Scientist: A phenylalanine flanked by tyrosines marks this site on the HigA family addiction module antidote protein from Gammaproteobacteria. The binder is a nanobody, numbered sequentially along its chain.

The target is: MACMHPGKVLLQQYLAPLKLSQNKLARAIKVPPRRINEIVHAKRAVTADTATRLAIYFGGSATYWMHLQAEYDIEKVRKTITIQLSTIPSPLHATPELIDDGKKLPHPTPTNNIKNRIMR

The starting nanobody is: EVQLVESGGGLVQAGGSLRLFCAASGFTVSNSLMAWLRQAPGKRREWVALIFRNGETHYAKSVKDRFTISRDNAKNTVSLQMNSLKPEDTAIYFCAKPIQSRYSPGWSWGQGTQVTVSS

Predicted structure:
Amino acid sequence: MACMHPGKVLLQQYLAPLKLSQNKLARAIKVPPRRINEIVHAKRAVTADTATRLAIYFGGSATYWMHLQAEYDIEKVRKTITIQLSTIPSPLHATPELIDDGKKLPHPTPTNNIKNRIMR
Amino acid sequence: EVQLVESGGGLVQAGGSLRLFCAASGFTVSNSLMAWLRQAPGKRREWVALIFRNGETHYAKSVKDRFTISRDNAKNTVSLQMNSLKPEDTAIYFCAKPIQSRYSPGWSWGQGTQVTVSS
């Protein structure tokens, strides 16, 4: 499933079907028209400020727009630096748990085996 | 579960009036952009009226000044008052809202209600 830039969602779900111009939206949510144009063309990220203004105007959740932006940004990183990412150690070898919680890389133990999660 | 149920359609002579109703469940209509769409035989579905969260309304050019969208927050319903009906208004009318989905952003609508305007 491709990660859509939130600007594409804004265009395809709201602006195009409702025939709402970028200038009209910009005026309604009180931002410069260039901001809307750059977001629609995926040249500018949706910030918390813009997400909040969109949620006030269209309804729904501001955090939805932030989730779309975050997923897009992460996918872009994955596509751009795949080789560098594969060199990052994964301390979750073995049944660890796994993880997560911000700890520094733990010292591996023989009982931590990531294979137990993958094998069937 | 989001559900939208349209009602109030029927047969009416040109120049007449009808009022459509949309009963909503699973969300609050006053917290959402709400729309009426219509689909005439052999044509694509088109929007006809919008009501924004702040109460602002917007109409397609073909229905402006003849149709009025409104909502009743206590009953959680949206209505479409249609006056001065023309045969060109013959269509299935749908009540709709946008969907905030990471996978399939789009619009949700009900089964629709048929409006037939005879000349």

Colleague: That is target Phe58, which lies against binder Leu33 and Phe52. All structures and binding effects here are computed rather than measured. Each design is compared with the best so far, the reference.

Scientist: In the binder's CDR3, are phenylalanine in place of Ser101 and alanine in place of Pro105 harmful or helpful to the complex?

Colleague: Very harmful, the prediction says. Ala105 settles against target Val9, but position 101 loses its backbone hydrogen bond to target Tyr64, which the new ring only grazes. Neither substitution can be blamed alone.

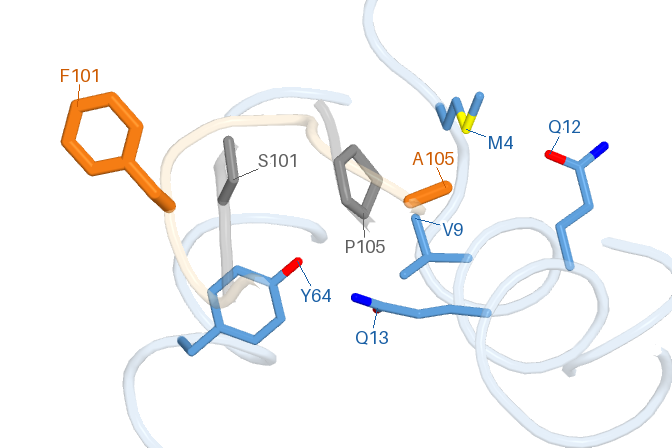
Phenylalanine replaces Ser101 and alanine replaces Pro105 near target Val9 and Tyr64, with old side chains gray, new ones orange and target residues blue. In every panel, a dashed line is a polar contact in that particular model; the discussion ignores those that don't recur across predictions.

Scientist: Is the effect on affinity of phenylalanine in place of Pro98, with serine in place of Trp107, positive, negative, or null?

Colleague: Strongly negative in the model, with no reliable pose. Pro98 rests on target Tyr14, while Trp107 covers target Leu18 and hydrogen-bonds to the backbone of target Gln13. Serine is probably too small to do both jobs.

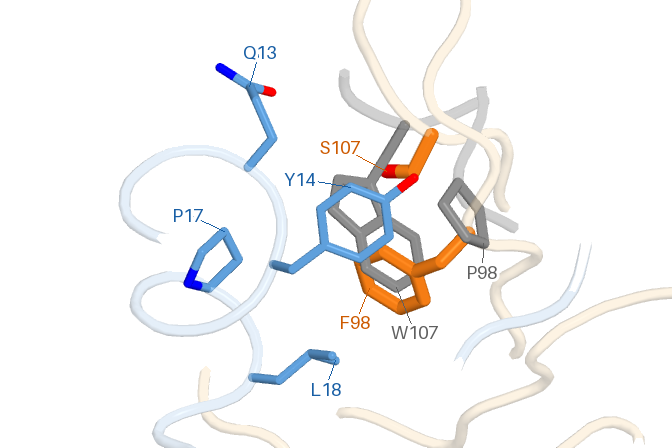
Phenylalanine replaces Pro98 and serine replaces Trp107 near target Gln13, Tyr14 and Leu18.

Scientist: Does threonine in place of Pro105 raise, lower, or preserve binding?

Colleague: It lowers predicted binding. Threonine reaches target Val9 better than proline, and binder Gln100 gains a hydrogen bond to target Tyr14. However, Gln100 leaves target Gly60, and binder Ser101 loses its bond to target Tyr64, suggesting a costly loop rearrangement.

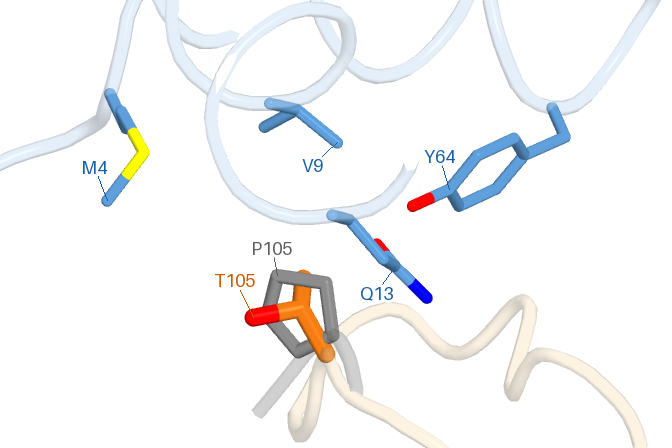
Threonine replaces Pro105 near target Val9, Gln13 and Tyr64.

Scientist: In CDR2, do arginine in place of Phe52 and glutamate in place of Arg53 harm or help?

Colleague: They harm the modelled complex badly, leaving its arrangement uncertain. In the reference, Phe52 lies against target Tyr57 and Phe58, and Arg53 bonds to the backbone of target Ala55. Trading a ring for a charge plausibly suits this aromatic patch poorly.

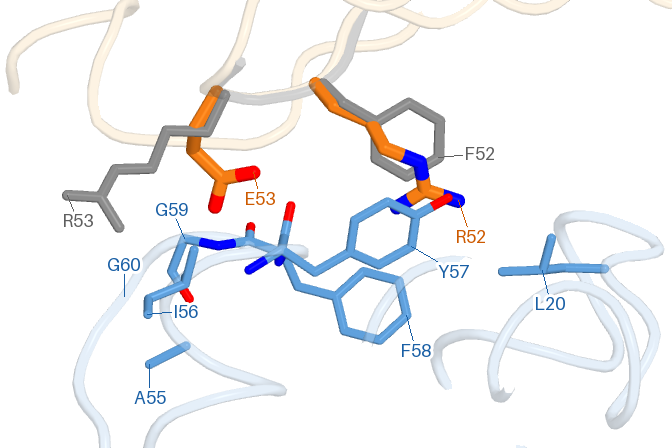
Arginine replaces Phe52 and glutamate replaces Arg53, overlaid on the earlier pose near target Ala55, Tyr57 and Phe58.

Scientist: Is proline in place of Arg53, with tyrosine in place of Ser101, positive, negative, or null for affinity?

Colleague: Positive, as computed, and both enter the reference. Pro53 gives up the bond to target Ala55 and nestles against target Tyr57 and Phe58, as proline often does with aromatic rings. Tyr101 loses the backbone bond to target Tyr64 and hardly meets it. The contacts point toward proline, but its contribution is not isolated.

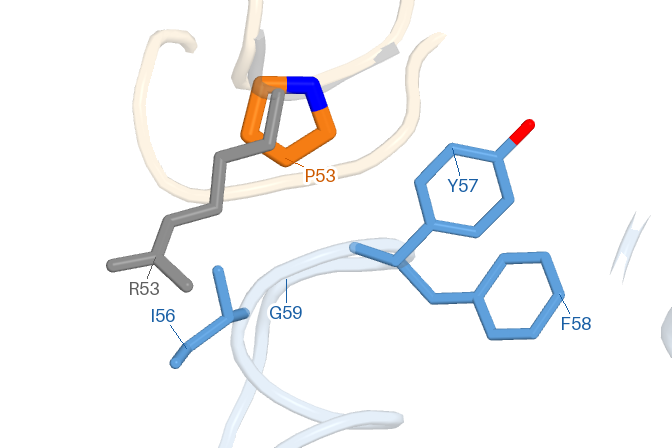
Proline replaces Arg53 near target Tyr57 and Phe58, with the two binders overlaid.

Scientist: In CDR1, does alanine in place of Ser32 raise, lower, or preserve binding?

Colleague: It roughly preserves predicted binding, and the reference keeps serine. Either residue only brushes target Phe58 and Gly59, so the hydroxyl seems to matter little.

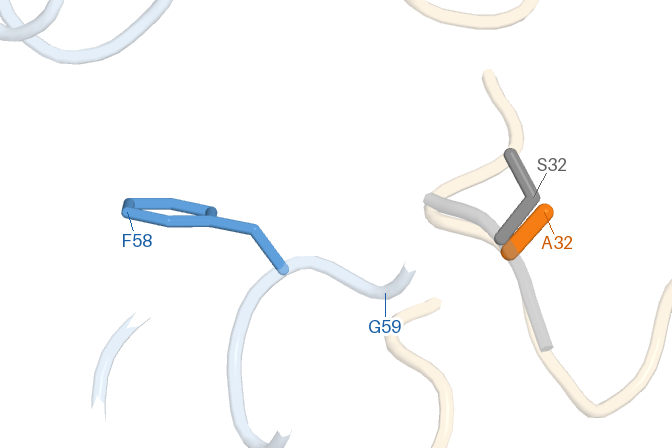
Alanine replaces Ser32 near target Phe58 and Gly59.

Scientist: Are asparagine in place of Leu33 and glycine in place of Arg102 harmful or helpful?

Colleague: Severely harmful in the prediction, which finds no dependable pose. Leu33 sits against target Tyr14 and Phe58, sharing a backbone hydrogen bond with the latter, while Arg102 forms a salt bridge with target Glu71. Losing the nonpolar side chain, the charge, or both could explain it.

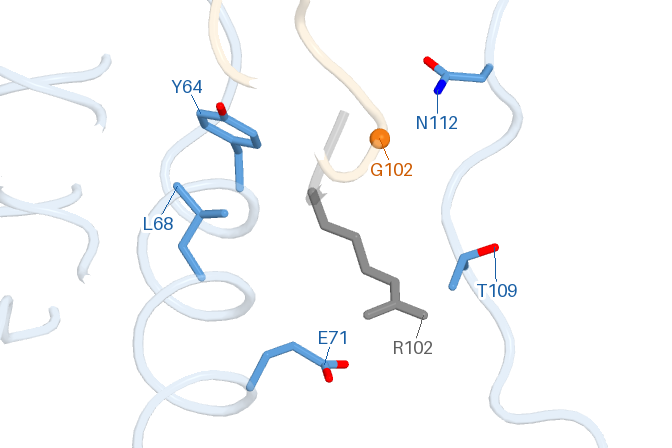
Glycine replaces Arg102, overlaid on the earlier pose near target Tyr64, Leu68 and Glu71.

Scientist: Is the effect of glutamate in place of Gln100 positive, negative, or null?

Colleague: About null for computed affinity, so glutamine stays. The similarly shaped glutamate still fits against target Gly60 and Tyr64 and bonds to the backbone of target Ser61. It adds another bond to Ser61, and binder Tyr101 gains a backbone bond to Tyr64, without evident benefit. The cost of shielding a charge from water may offset them.

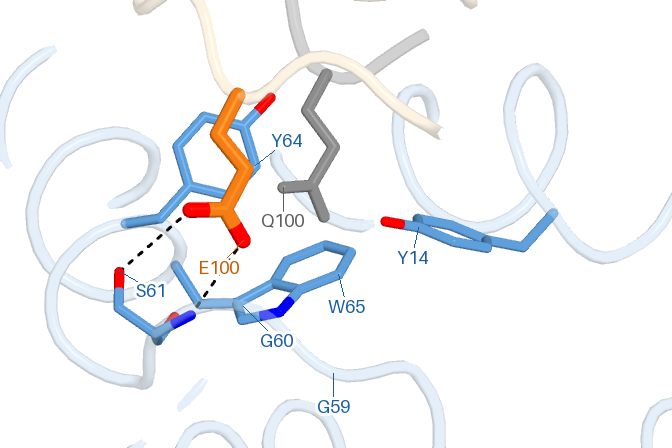
Glutamate replaces Gln100 near target Gly60, Ser61 and Tyr64.

Scientist: Do proline in place of Gln100 and serine in place of Pro105 raise, lower, or preserve binding?

Colleague: They sharply lower expected binding, and no trustworthy pose emerges. Proline cannot supply glutamine's hydrogen bond to target Ser61, and serine removes a ring that now rests on target Val9. Relocating a proline may also distort CDR3.

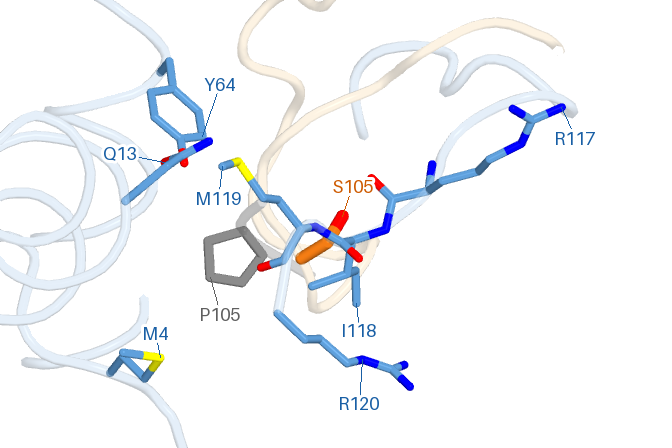
Serine replaces Pro105, overlaid on the earlier pose near target Met4, Gln13 and Tyr64.

Scientist: Is histidine in place of Pro53, with isoleucine in place of Asn54, harmful or helpful?

Colleague: Very harmful, as modelled. Position 53 moves from target Tyr57 and Phe58 to target Ile56 and Gly59. Ile54 lies against Ile56 and Tyr57, where asparagine only skims the tyrosine, but binder Glu56 loses its hydrogen bond to Tyr57. The added nonpolar contact apparently cannot repay those losses.

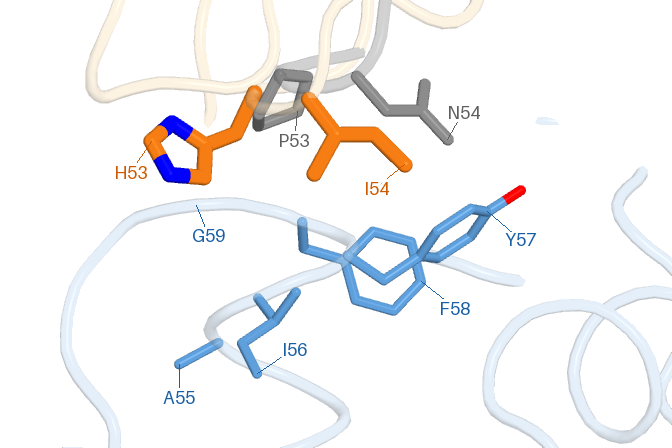
Histidine replaces Pro53 and isoleucine replaces Asn54 near target Ile56, Tyr57 and Phe58.

Scientist: Are valine in place of Phe52 and glutamate in place of Pro98 positive, negative, or null for affinity?

Colleague: Strongly negative by prediction, with the binder's placement unresolved. Valine offers target Tyr57 and Phe58 less surface than phenylalanine, and glutamate brings a charge where proline meets target Tyr14. Either could undermine the nonpolar packing.

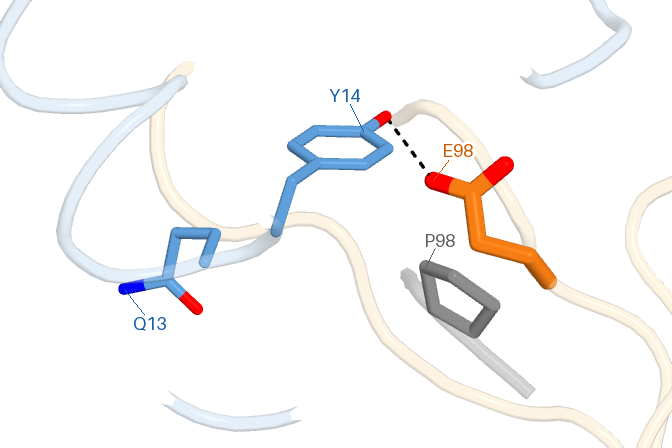
Glutamate replaces Pro98 near target Gln13 and Tyr14.

Scientist: Does leucine in place of Pro98 raise, lower, or preserve binding?

Colleague: It raises predicted binding and joins the reference. Leucine itself only grazes target Tyr14 and Phe58, but the pose shifts. Binder Trp47, Phe52 and Pro105 gain contact with target Lys19, Leu20 and Tyr14, respectively. Meanwhile binder Leu33 loses its Tyr14 contact and its backbone bond to Phe58, and binder Asn31 loses a backbone bond to target Gly60. The benefit may come from this reseating, since the local contacts don't explain it.

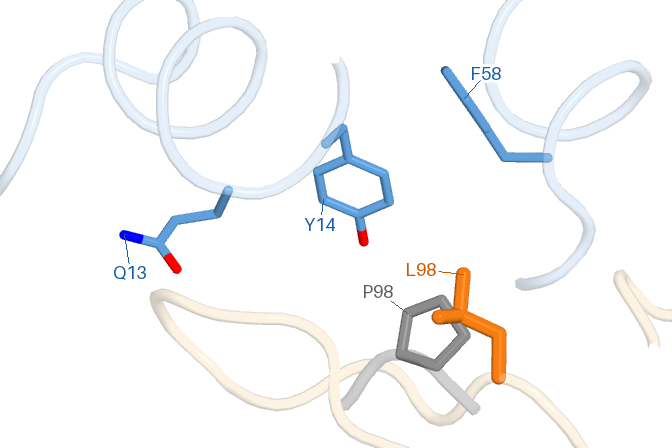
Leucine replaces Pro98 near target Gln13, Tyr14 and Phe58.

Scientist: Do alanine in place of Leu50 and tryptophan in place of Arg102 harm or help the complex?

Colleague: They are predicted to harm it greatly. Alanine scarcely reaches target Leu18, which leucine covers. Tryptophan lies against target His67, Glu71 and Lys104, but gives up the salt bridge to Glu71 and a backbone bond to target Tyr64. Its bulk seems not to compensate for the combined losses.

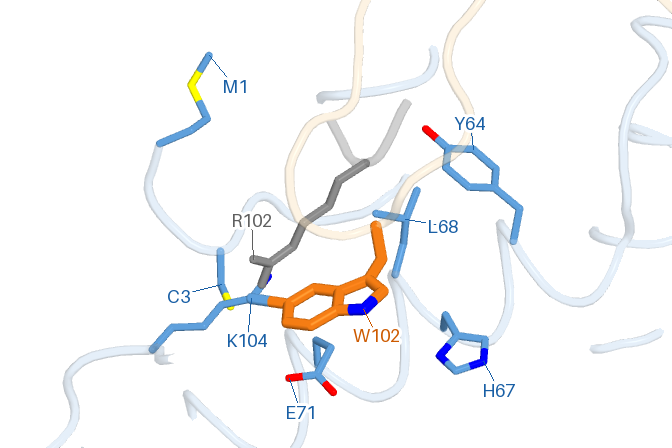
Tryptophan replaces Arg102 near target Tyr64, His67, Glu71 and Lys104.

Scientist: Is the effect of lysine in place of His58, with alanine in place of Pro105, positive, negative, or null?

Colleague: Positive for modelled affinity, and both carry forward. Lys58 keeps histidine's bond to the backbone of target Lys19 and its contact with target Leu20, while also lying against Lys19. Ala105 stays on target Tyr14 and gains a backbone bond to target Gln13, perhaps because it has the amide hydrogen proline lacks. Binder Ser104 adds a backbone bond to target Tyr64. Alanine fares badly in the earlier pairing with Phe101, so it cannot simply take the credit.

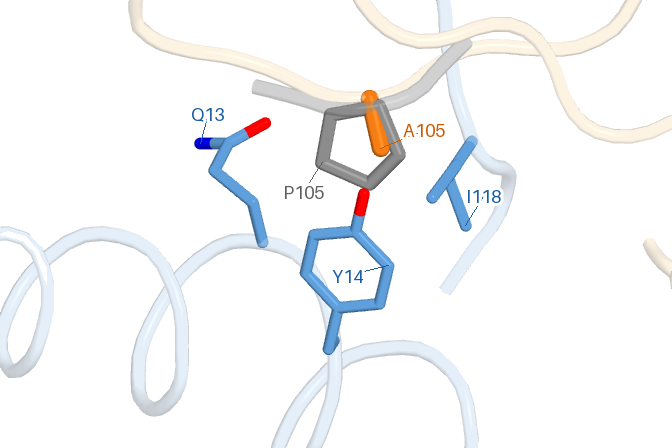
Alanine replaces Pro105 near target Gln13, Tyr14 and Ile118, with the two binders overlaid.

Scientist: Do valine in place of Ile99 and glutamate in place of Trp107 raise, lower, or preserve binding?

Colleague: They lower computed binding steeply, leaving no convincing pose. Ile99 has no consistent target contact, whereas Trp107 now spans target Leu18 and Ile118 and pairs its backbone with target Arg117. A charge beside those nonpolar residues is the likelier problem, although valine could affect the loop's shape.

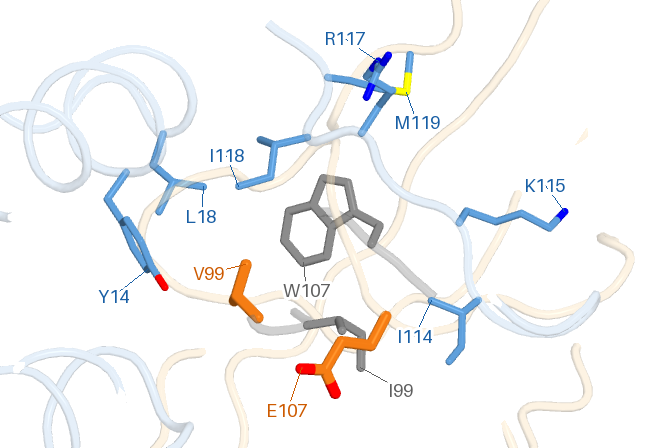
Valine replaces Ile99 and glutamate replaces Trp107, overlaid on the earlier pose near target Leu18, Arg117 and Ile118.

Scientist: Are glycine in place of Arg102 and tyrosine in place of Ala105 harmful or helpful?

Colleague: Harmful, by prediction. Glycine loses the salt bridge to target Glu71, and binder positions 101 and 102 both lose backbone bonds to target Tyr64. Tyr105 contacts target Gln13, Tyr14 and Arg120 but lacks alanine's backbone bond. Binder Tyr103 also leaves target Met4, suggesting a looser CDR3.

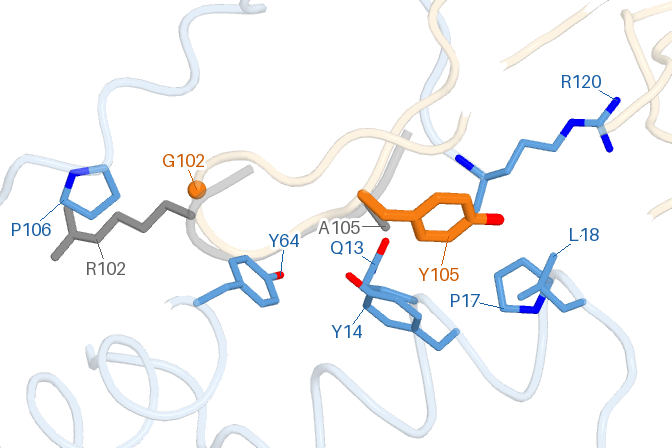
Glycine replaces Arg102 and tyrosine replaces Ala105 near target Gln13, Tyr14, Tyr64 and Arg120.

Scientist: Which design comes out best overall?

Colleague: The one carrying Pro53, Lys58, Leu98, Tyr101 and Ala105. It is predicted to bind far better than the start, with a confidently modelled interface.

Its sequence is: EVQLVESGGGLVQAGGSLRLFCAASGFTVSNSLMAWLRQAPGKRREWVALIFPNGETKYAKSVKDRFTISRDNAKNTVSLQMNSLKPEDTAIYFCAKLIQYRYSAGWSWGQGTQVTVSS

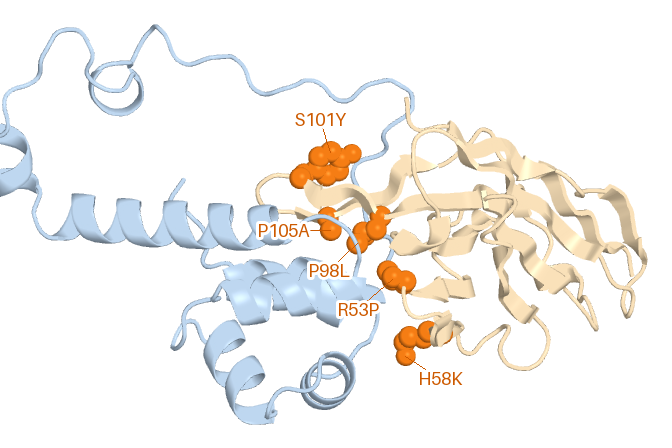
The whole final complex shows the target in pale blue and the binder in pale orange, with substituted side chains as orange spheres.

Scientist: What does this target want from a binder?

Colleague: The predictions favor nonpolar cover over two patches. Binder Leu33, Phe52 and Pro53 supply aliphatic and ring surfaces around target Tyr57 and Phe58, while the large binder residues Trp47, Leu50 and Trp107 surround target Leu18. Nearby, binder Glu56 pairs with target Lys24, and the long Lys58 reaches target Lys19 and Leu20.

In CDR3, they favor leucine at 98 beside target Tyr14, the only gain traced to a single substitution. They also favor glutamine or glutamate at 100, arginine at 102 facing target Glu71, and a backbone able to bond to target Gln13 and Tyr64.

They argue against shrinking or charging the nonpolar anchors, or removing Arg102, though that evidence comes from paired substitutions. They also warn against adding bulk at the expense of established hydrogen bonds and salt bridges.